Designing a minibinder for an Agaricales oxidoreductase

The target is an NADP-dependent oxidoreductase domain-containing protein from Agaricales, possibly a single domain of it: MSAFAPAPPPPTKLGVYRTLSPRAGVHVSPLCLGAMSIGDKWSDFMGSMDKESSFKLLDAYFDMGGNFIDTANNYQDETSEEFIGEWAEKRGVRDQLFIATKYTTLYKRADPAIKQKVQFVGNNIKSMTLSVEASLKKLRTTYIDLFYVHWWDWDTSIEEVMDGLHNLVVQGKVLYLVRVRF

The starting design is a 70-residue minibinder: DDDDDDDEELKEILKEFKEILKLFPGPIEIKLLLRDDGEPWPKIISFIVDNDWDEDDLEEIIEEFLEELS

Folding the sequences together gives this model.
């Protein structure tokens, strides 16, 4: 019996993976599931899904071979990351997933207990640090696969942003970065 | 050729995902990886779809994705 027999081909096209880029050898589904509508807080703005519907969508995508999910720290007033994290923990599949998330947008907008909201917005290292720690908690994981800047705040130098992002990679909290474009 | 095979593979991927969409009213965001644009870093192009997504919408997504590759 050969332990080296090739694996059977996947039954779905979503399960036919490709490397992320020439410099990132991790394999991802060719179609990424965006998570802007996953969560229960933005029904009047961008559409929303309660937890049951969100889990059904995530199940359907994953069961069809999908492994690439993109969210952001502010989506659905943080419930996007929370629902994904809860789902991945319940399925026990976090390490089978490639999860991308992003920061910059005020993610504590809807939290009345946060009085000084300015520390939870923008590109600067303090906002970045707070955002990453919150995303790790919401996603119920010790690492994020792909992390990027949501938008440019024009207040923070590129050097500060790149230094912060590099530190996150060195710390093992983020595995891959997206190239910042001017 | 290889480019033609990529076009058909993308169509099949989108058709597969469309079957998932039948179960949900939308809107749902999908993202396609622009790996072959000559850049060493990942680039992602995003689309918003819903359960009214038809064959013309699918073809528009394919055309836009291929245009970004060129």
């Amino acid at each position: 019996m050969s332990a080296f027999a090739p694996a059977p081909p996947p039954p779905t096209k979503l399960g036919v993976y490709r490397t992320l880029s020439p410099r990132a050898g991790v394999h991802v589904s060719p179609l990424c599931l965006g998570a802007m509508s996953i969560g229960d807080k933005w029904s009047d703005f961008m559409g929303s899904m309660d937890k049951e519907s969100s889990f059904k969508l995530l199940d359907a995508y994953f069961d069809m071979g999908g492994n690439f999910i993109d969210t952001a720290n502010n989506y659905q007033d943080e419930t996007s990351e929370e629902f994904i994290g809860e789902w991945a923990e319940k399925r026990g599949v976090r390490d089978q997933l490639f999860i991308a998330t992003k920061y910059t947008t005020l993610y504590k907008r809807a939290d009345p207990a946060i009085k000084q909201k300015v520390q939870f917005v923008g590109n600067n290292i303090k906002s970045m640090t707070l955002s990453v720690e919150a995303s790790l908690k919401k996603l119920r994981t010790t690492y994020i696969d792909l992390f990027y800047v949501h938008w440019w705040d024009w207040d923070t130098s590129i050097e500060e942003v790149m230094d912060g992002l590099h530190n996150l990679v060195v710390q093992g909290k983020v595995l891959y970065l997206v190239r910042v474009r001017f | 050729d290889d480019d033609d095979d990529d076009d058909e593979e993308l169509k099949e991927i989108l058709k597969e995902f469309k079957e998932i969409l039948k179960l949900f009213p939308g809107p749902i965001e999908i993202k396609l990886l622009l790996r072959d644009d000559g850049e060493p870093w990942p680039k992602i192009i995003s689309f918003i779809v819903d359960n009214d997504w038809d064959e013309d919408d699918l073809e528009e997504i394919i055309e836009e994705f291929l245009e970004e590759l060129s």

The target site spans helices (Lys13, Leu57, Ala60, Met64), a strand (Leu31 to Gly34) and loops (Arg18 to Arg23, Val178 to Phe182). All structures and binding changes here come from a computer model's assessment of predicted interfaces, and none is measured. Each round makes substitutions in the binder and is compared with the template, the best design so far.

Round 1. What does Phe17Val + Ile20Arg + Pro27Thr do? Result: predicted affinity decreases sharply, and no reliable complex emerges. In the template's first helix, Phe17 rests against target Leu31 and Leu33, and Ile20 against target Ala60 and Met64. Shrinking one and charging the other plausibly spoils this hydrophobic face, though the loop change at 27 may contribute.

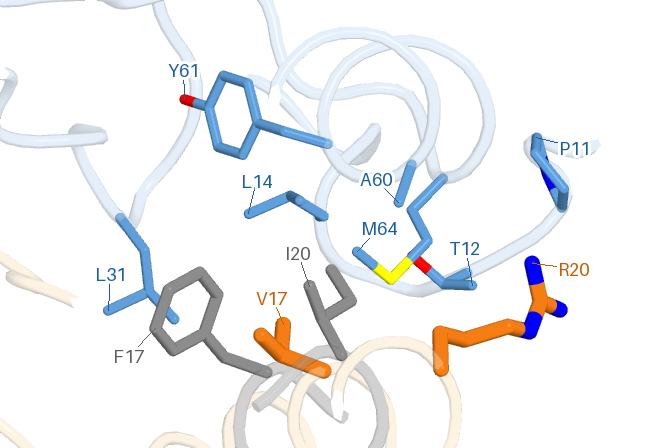
Ile20Arg and Phe17Val near target Leu31, Ala60 and Met64, with old side chains gray, new ones orange and target residues blue. Throughout, dashed lines are the polar contacts of just the one model drawn; the text goes by what most predictions agree on, which may be fewer bonds.

Round 2. How does Ile28Ala + Lys31Leu + Arg35Phe fare? Result: it ranks worse, with an uncertain binding mode. Alanine cannot match Ile28's reach toward target Met49 and Leu57, and leucine forfeits Lys31's salt bridge to target Asp70. Arg35 has no consistent partner. The blame cannot be divided.

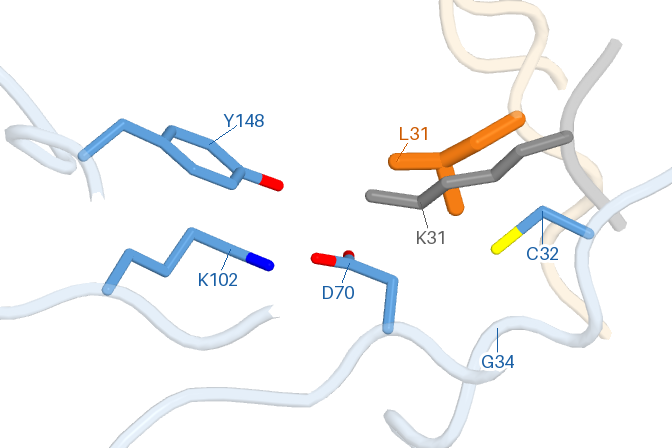
Lys31Leu beside target Cys32, Asp70 and Lys102.

Round 3. What about Ile13Val + Ile20Trp + Ile28Phe? Result: it is expected to be a much weaker binder, and cannot be placed reliably. All the replaced isoleucines touch the target, Ile13 at Lys13, Pro30 and Leu31. The substitutions stay hydrophobic, so shape is the likelier problem: rings at 20 and 28 may be too bulky.

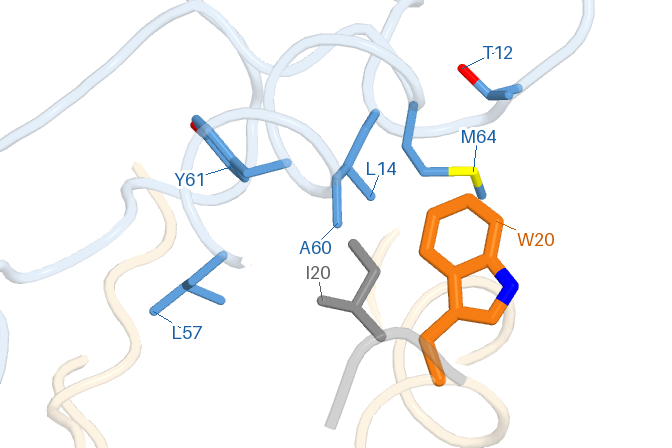
Ile20Trp, overlaid on the template's pose, near target Leu57, Ala60 and Met64.

Round 4. What follows from Glu9Phe + Lys31Phe? Result: it outperforms the template in silico and replaces it. In the first helix, Phe9 trades a salt bridge to target Arg18 for contact with target Lys13, Val16, Arg18 and Pro30, while binder Asp6 takes up the bridge. On the first strand, Phe31 keeps the backbone hydrogen bond to target Cys32 and adds contact with Gly34, giving up both the Asp70 salt bridge and a likely repulsion from Lys102. Added nonpolar contact probably outweighs the lost charge pairs, though neither ring is tested alone.

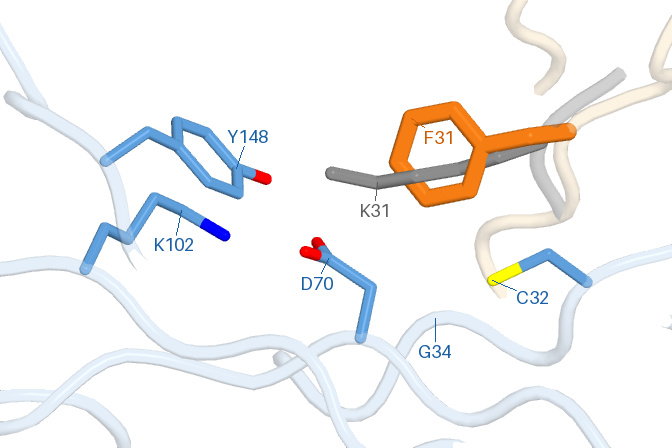
Lys31Phe beside target Cys32, Gly34, Asp70 and Lys102.

Round 5. What is the effect of Ile13Ala + Pro27Gly? Result: it is predicted to be severely damaging, leaving no dependable pose. Alanine removes most of a side chain lying against target Lys13, Leu14, Pro30 and Leu31. Glycine could still make Pro27's backbone hydrogen bond to target Ser37, but may loosen the loop.

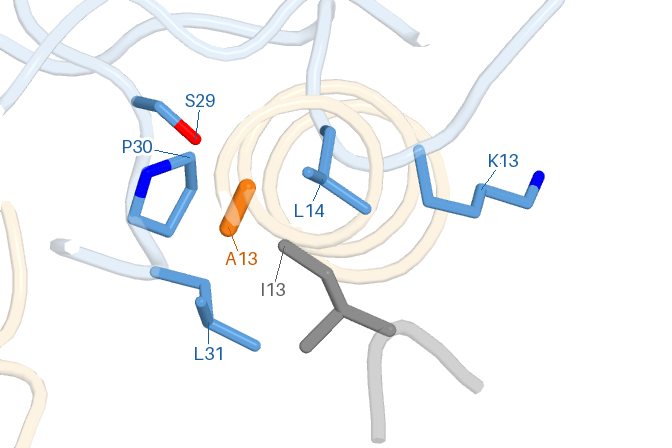
Ile13Ala, overlaid on the template's pose, near target Lys13, Pro30 and Leu31.

Round 6. And Phe9Leu + Ile13Ala? Result: predicted affinity decreases. Leu9 keeps the ring's partners, but Ala13 loses target Leu14 and Pro30, and binder Glu16 loses its hydrogen bond to target Leu14's backbone. Small side chains probably underfill this patch, despite new contacts nearby. A pose survives with Ala13, hinting that Pro27Gly added to round 5's damage.

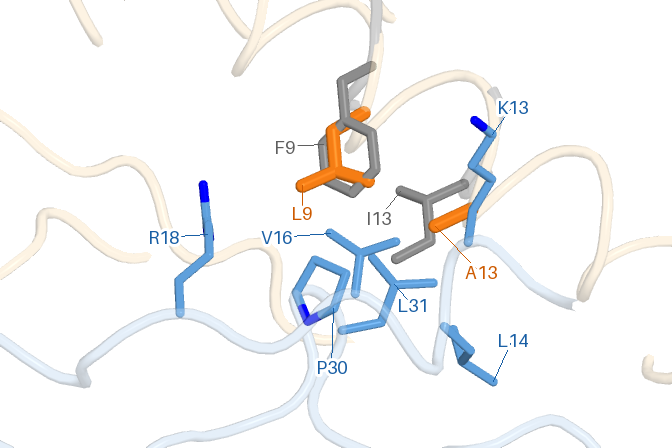
Phe9Leu and Ile13Ala near target Lys13, Val16, Arg18 and Pro30.

Round 7. Where does Glu12Arg + Phe24Met land? Result: it ranks far worse, without a credible complex. Helix residue Glu12 forms a salt bridge with target Lys13, which arginine would tend to repel. Loop residue Phe24 covers target Met49, Lys56 and Leu57, perhaps better than flexible methionine can. Either could be responsible.

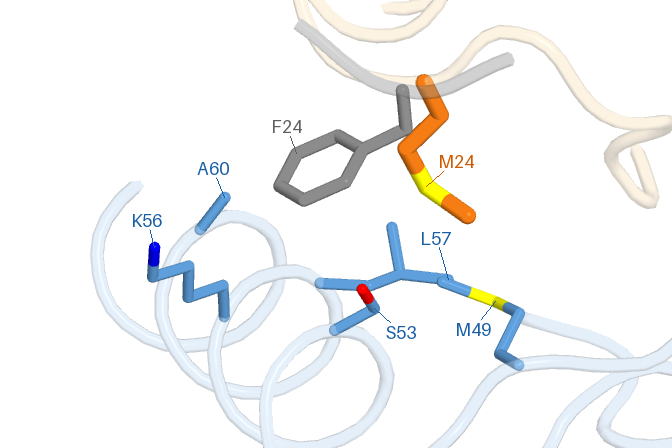
Phe24Met, overlaid on the template's pose, near target Met49, Lys56 and Leu57.

Round 8. What does Arg35Lys do alone? Result: it underperforms badly in silico, and its placement becomes uncertain. Loop residue Arg35 only grazes target Arg18, and lysine keeps the charge, so the contacts offer no explanation.

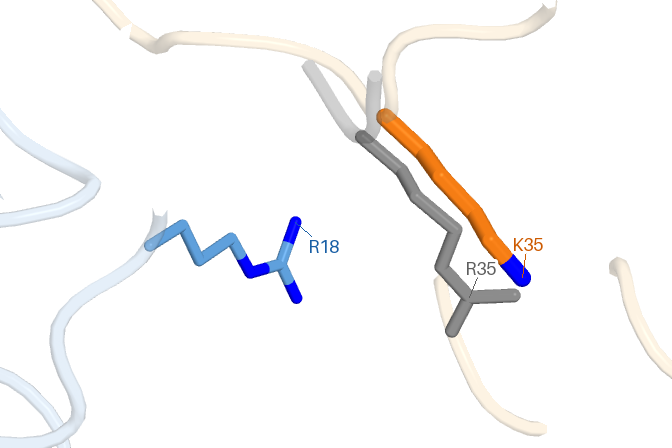
Arg35Lys near target Arg18.

Round 9. How does Phe17Tyr + Glu29Leu + Pro40Leu compare? Result: a much weaker binder is expected, with no trustworthy pose. Tyrosine may bury a hydroxyl against target Leu31 and Leu33. Leucine at 29 could keep the backbone bond to target Gly34, while replacing Pro40 may relax the loop beside target Arg23. None of these possibilities is isolated.

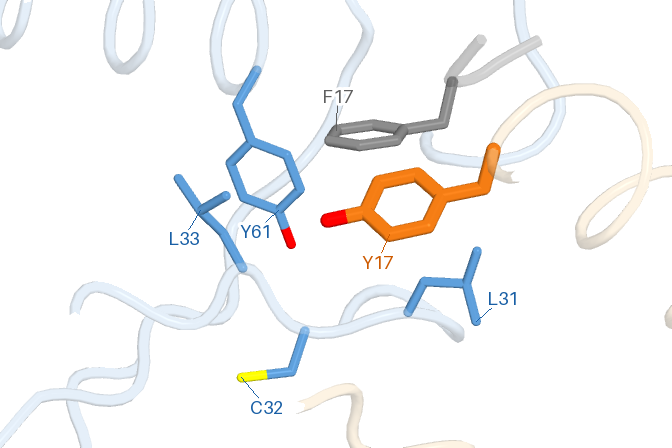
Phe17Tyr near target Leu31, Leu33 and Tyr61.

Round 10. What comes of Ile13Val + Ile44Leu? Result: predicted affinity increases, and this becomes the template. Val13 loses target Leu14 but retains Lys13, Pro30 and Leu31. On the second strand, where Ile44 has no steady partner, Leu44 nestles against target Phe68, Val180 and Phe182 and pairs its backbone with Arg181. That new patch is the likelier source of the gain, although the substitutions arrive together.

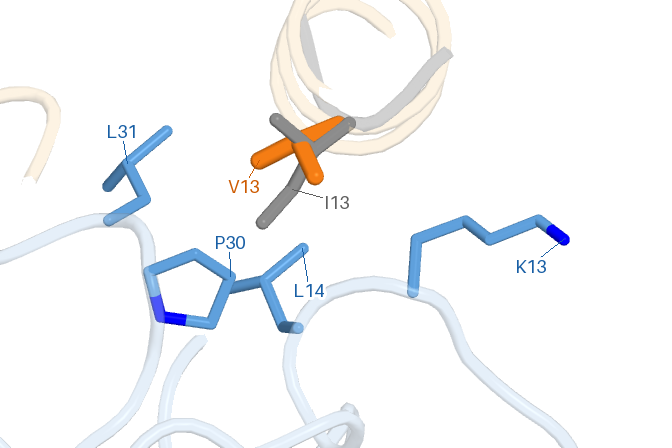
Ile13Val near target Lys13, Leu14, Pro30 and Leu31.

Round 11. What about Leu32Ser? Result: predicted affinity falls steeply, and no reliable pose remains. On the first strand, Leu32 lies against target Leu31. Small, polar serine presumably leaves that surface poorly covered, and may also destabilize the binder's fold.

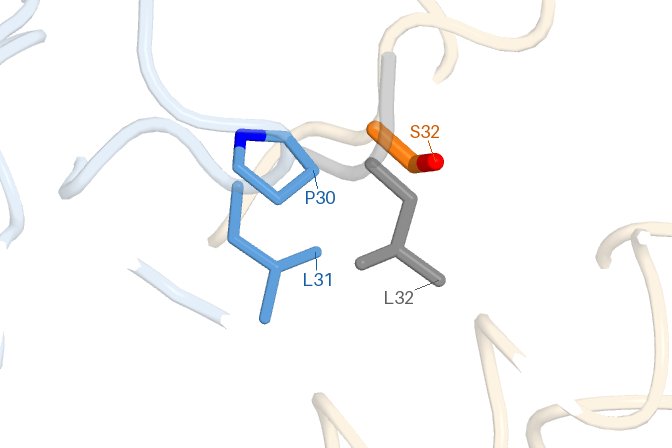
Leu32Ser beside target Pro30 and Leu31.

Round 12. How does Arg35Lys fare on the current template? Result: it ranks better and is carried forward. Lysine, like arginine, merely brushes target Arg18, so contacts do not explain the gain. The template differs from round 8's only by Ile13Val + Ile44Leu, so the reversal may reflect that context or variability in the prediction.

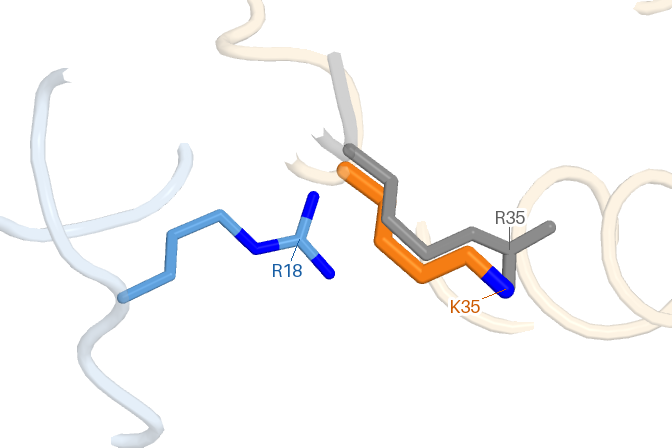
Arg35Lys near target Arg18.

Round 13. What happens with Phe9Lys + Glu16Ser + Asp36Glu? Result: it is predicted to be highly damaging, with an unresolved binding mode. Lys9 would put positive charge beside target Lys13 and Arg18. Serine is probably too short to reproduce Glu16's hydrogen bonds to the backbone of target Lys13 and Leu14. Asp36Glu, beside target Pro22, looks milder but is not tested separately.

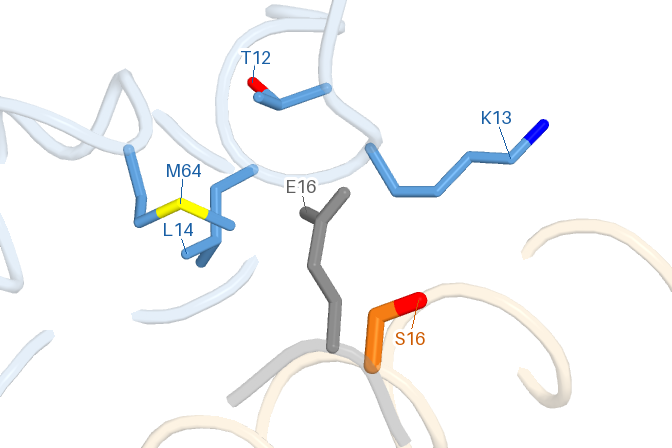
Glu16Ser, overlaid on the template's pose, near target Thr12, Lys13, Leu14 and Met64.

Round 14. What does Leu10Phe bring? Result: it underperforms in silico. In the first helix, Leu10 skims target Arg18 and Pro30. Phenylalanine engages both, but binder Val13 loses target Pro30, suggesting that the ring displaces an existing contact.

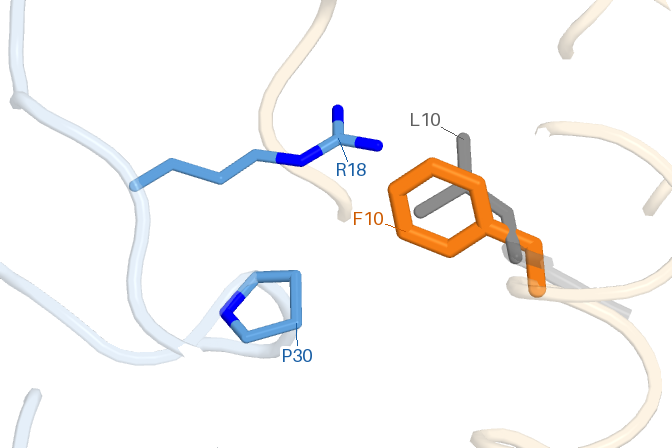
Leu10Phe near target Arg18 and Pro30.

Round 15. And Leu14Val + Gly26Val + Glu29Gln? Result: it is expected to be a stronger binder and becomes the template. Position 14 stays marginal to target Leu31. In the loop, Val26 reaches target Met49, where glycine has no steady contact. Gln29 keeps the backbone bond to target Gly34 and fits against it more closely, while binder Pro42 gains target Val180. Extra packing and removing a negative charge near target Asp70 may both help, but credit is shared.

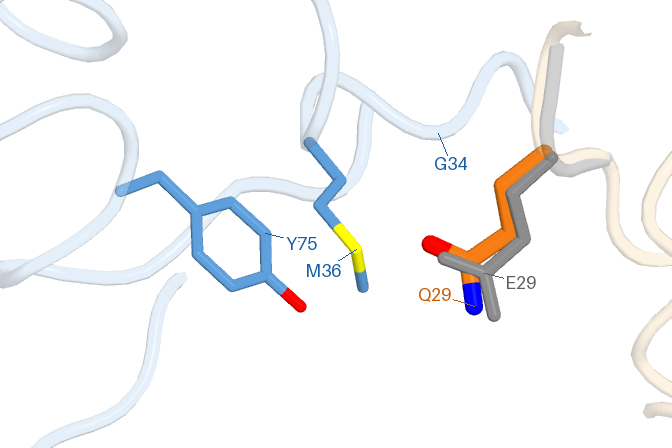
Glu29Gln near target Gly34, Met36 and Tyr75.

Round 16. How does Asp6Glu + Pro40Asp perform? Result: it ranks much worse. Glu6 keeps the salt bridge to target Arg18, and Asp40 retains the backbone bond to target Ser21 while adding a bridge to Arg23. However, binder Leu44 loses target Phe68, and binder Phe65, in the second helix, loses target Arg181 and Phe182. Removing proline may shift the loop and the packing beyond it.

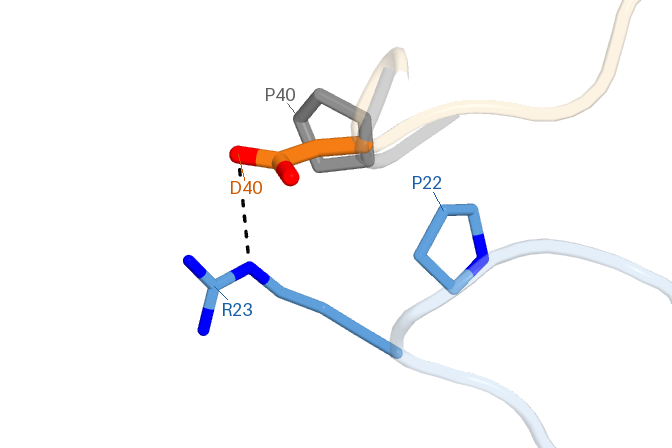
Pro40Asp beside target Pro22 and Arg23.

Round 17. What does Asp6Glu do by itself? Result: predicted affinity decreases. The salt bridge to target Arg18 persists, so the contacts leave the loss unexplained. The drop is smaller than in round 16, suggesting that Pro40Asp carries its own cost.

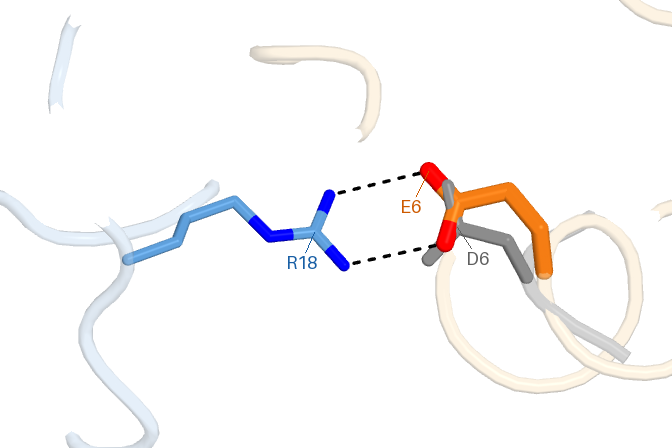
Asp6Glu beside target Arg18.

The best design comes from round 15, ranks far better than the start and has a confidently predicted interface: DDDDDDDEFLKEVVKEFKEILKLFPVPIQIFLLLKDDGEPWPKLISFIVDNDWDEDDLEEIIEEFLEELS

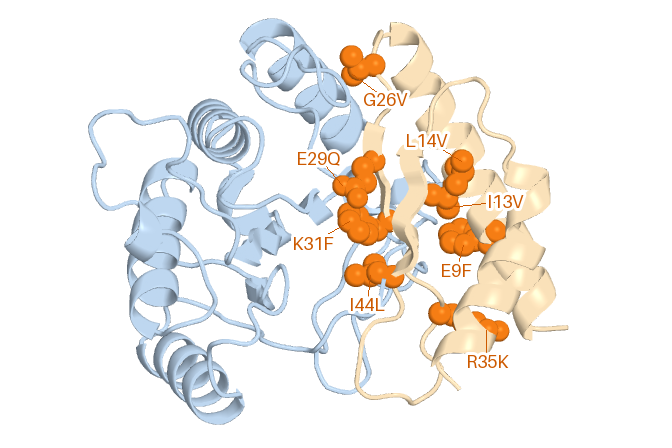
The final complex, with the target pale blue, the binder pale orange and side chains that differ from the start as orange spheres.

What does this target want? The predictions favor a broad hydrophobic face. Along the binder's first helix, that means an aromatic ring at 9, a branched side chain at 13, Phe17 and Ile20, covering target Val16, Pro30, Leu31, Leu33 and Met64. Phe24, Val26 and Ile28 cover target Met49 and Leu57. The first strand pairs its backbone with target Pro30, Cys32 and Gly34, carrying neutral Gln29, aromatic Phe31 and hydrophobic Leu32. Leu44 and Phe65 extend the interface to target Phe182. The favored polar anchors are binder Asp6, for target Arg18, and binder Glu16, for the target backbone at Lys13 and Leu14.

The predictions argue directly against serine at binder position 32, phenylalanine at 10 and glutamate at 6. Combined substitutions also caution against positive charge at 9, 12 or 20, alanine at 13 or 28, bulky rings at 20 or 28, and replacing Pro27 or Pro40. The preference for Lys35 appears to depend on context.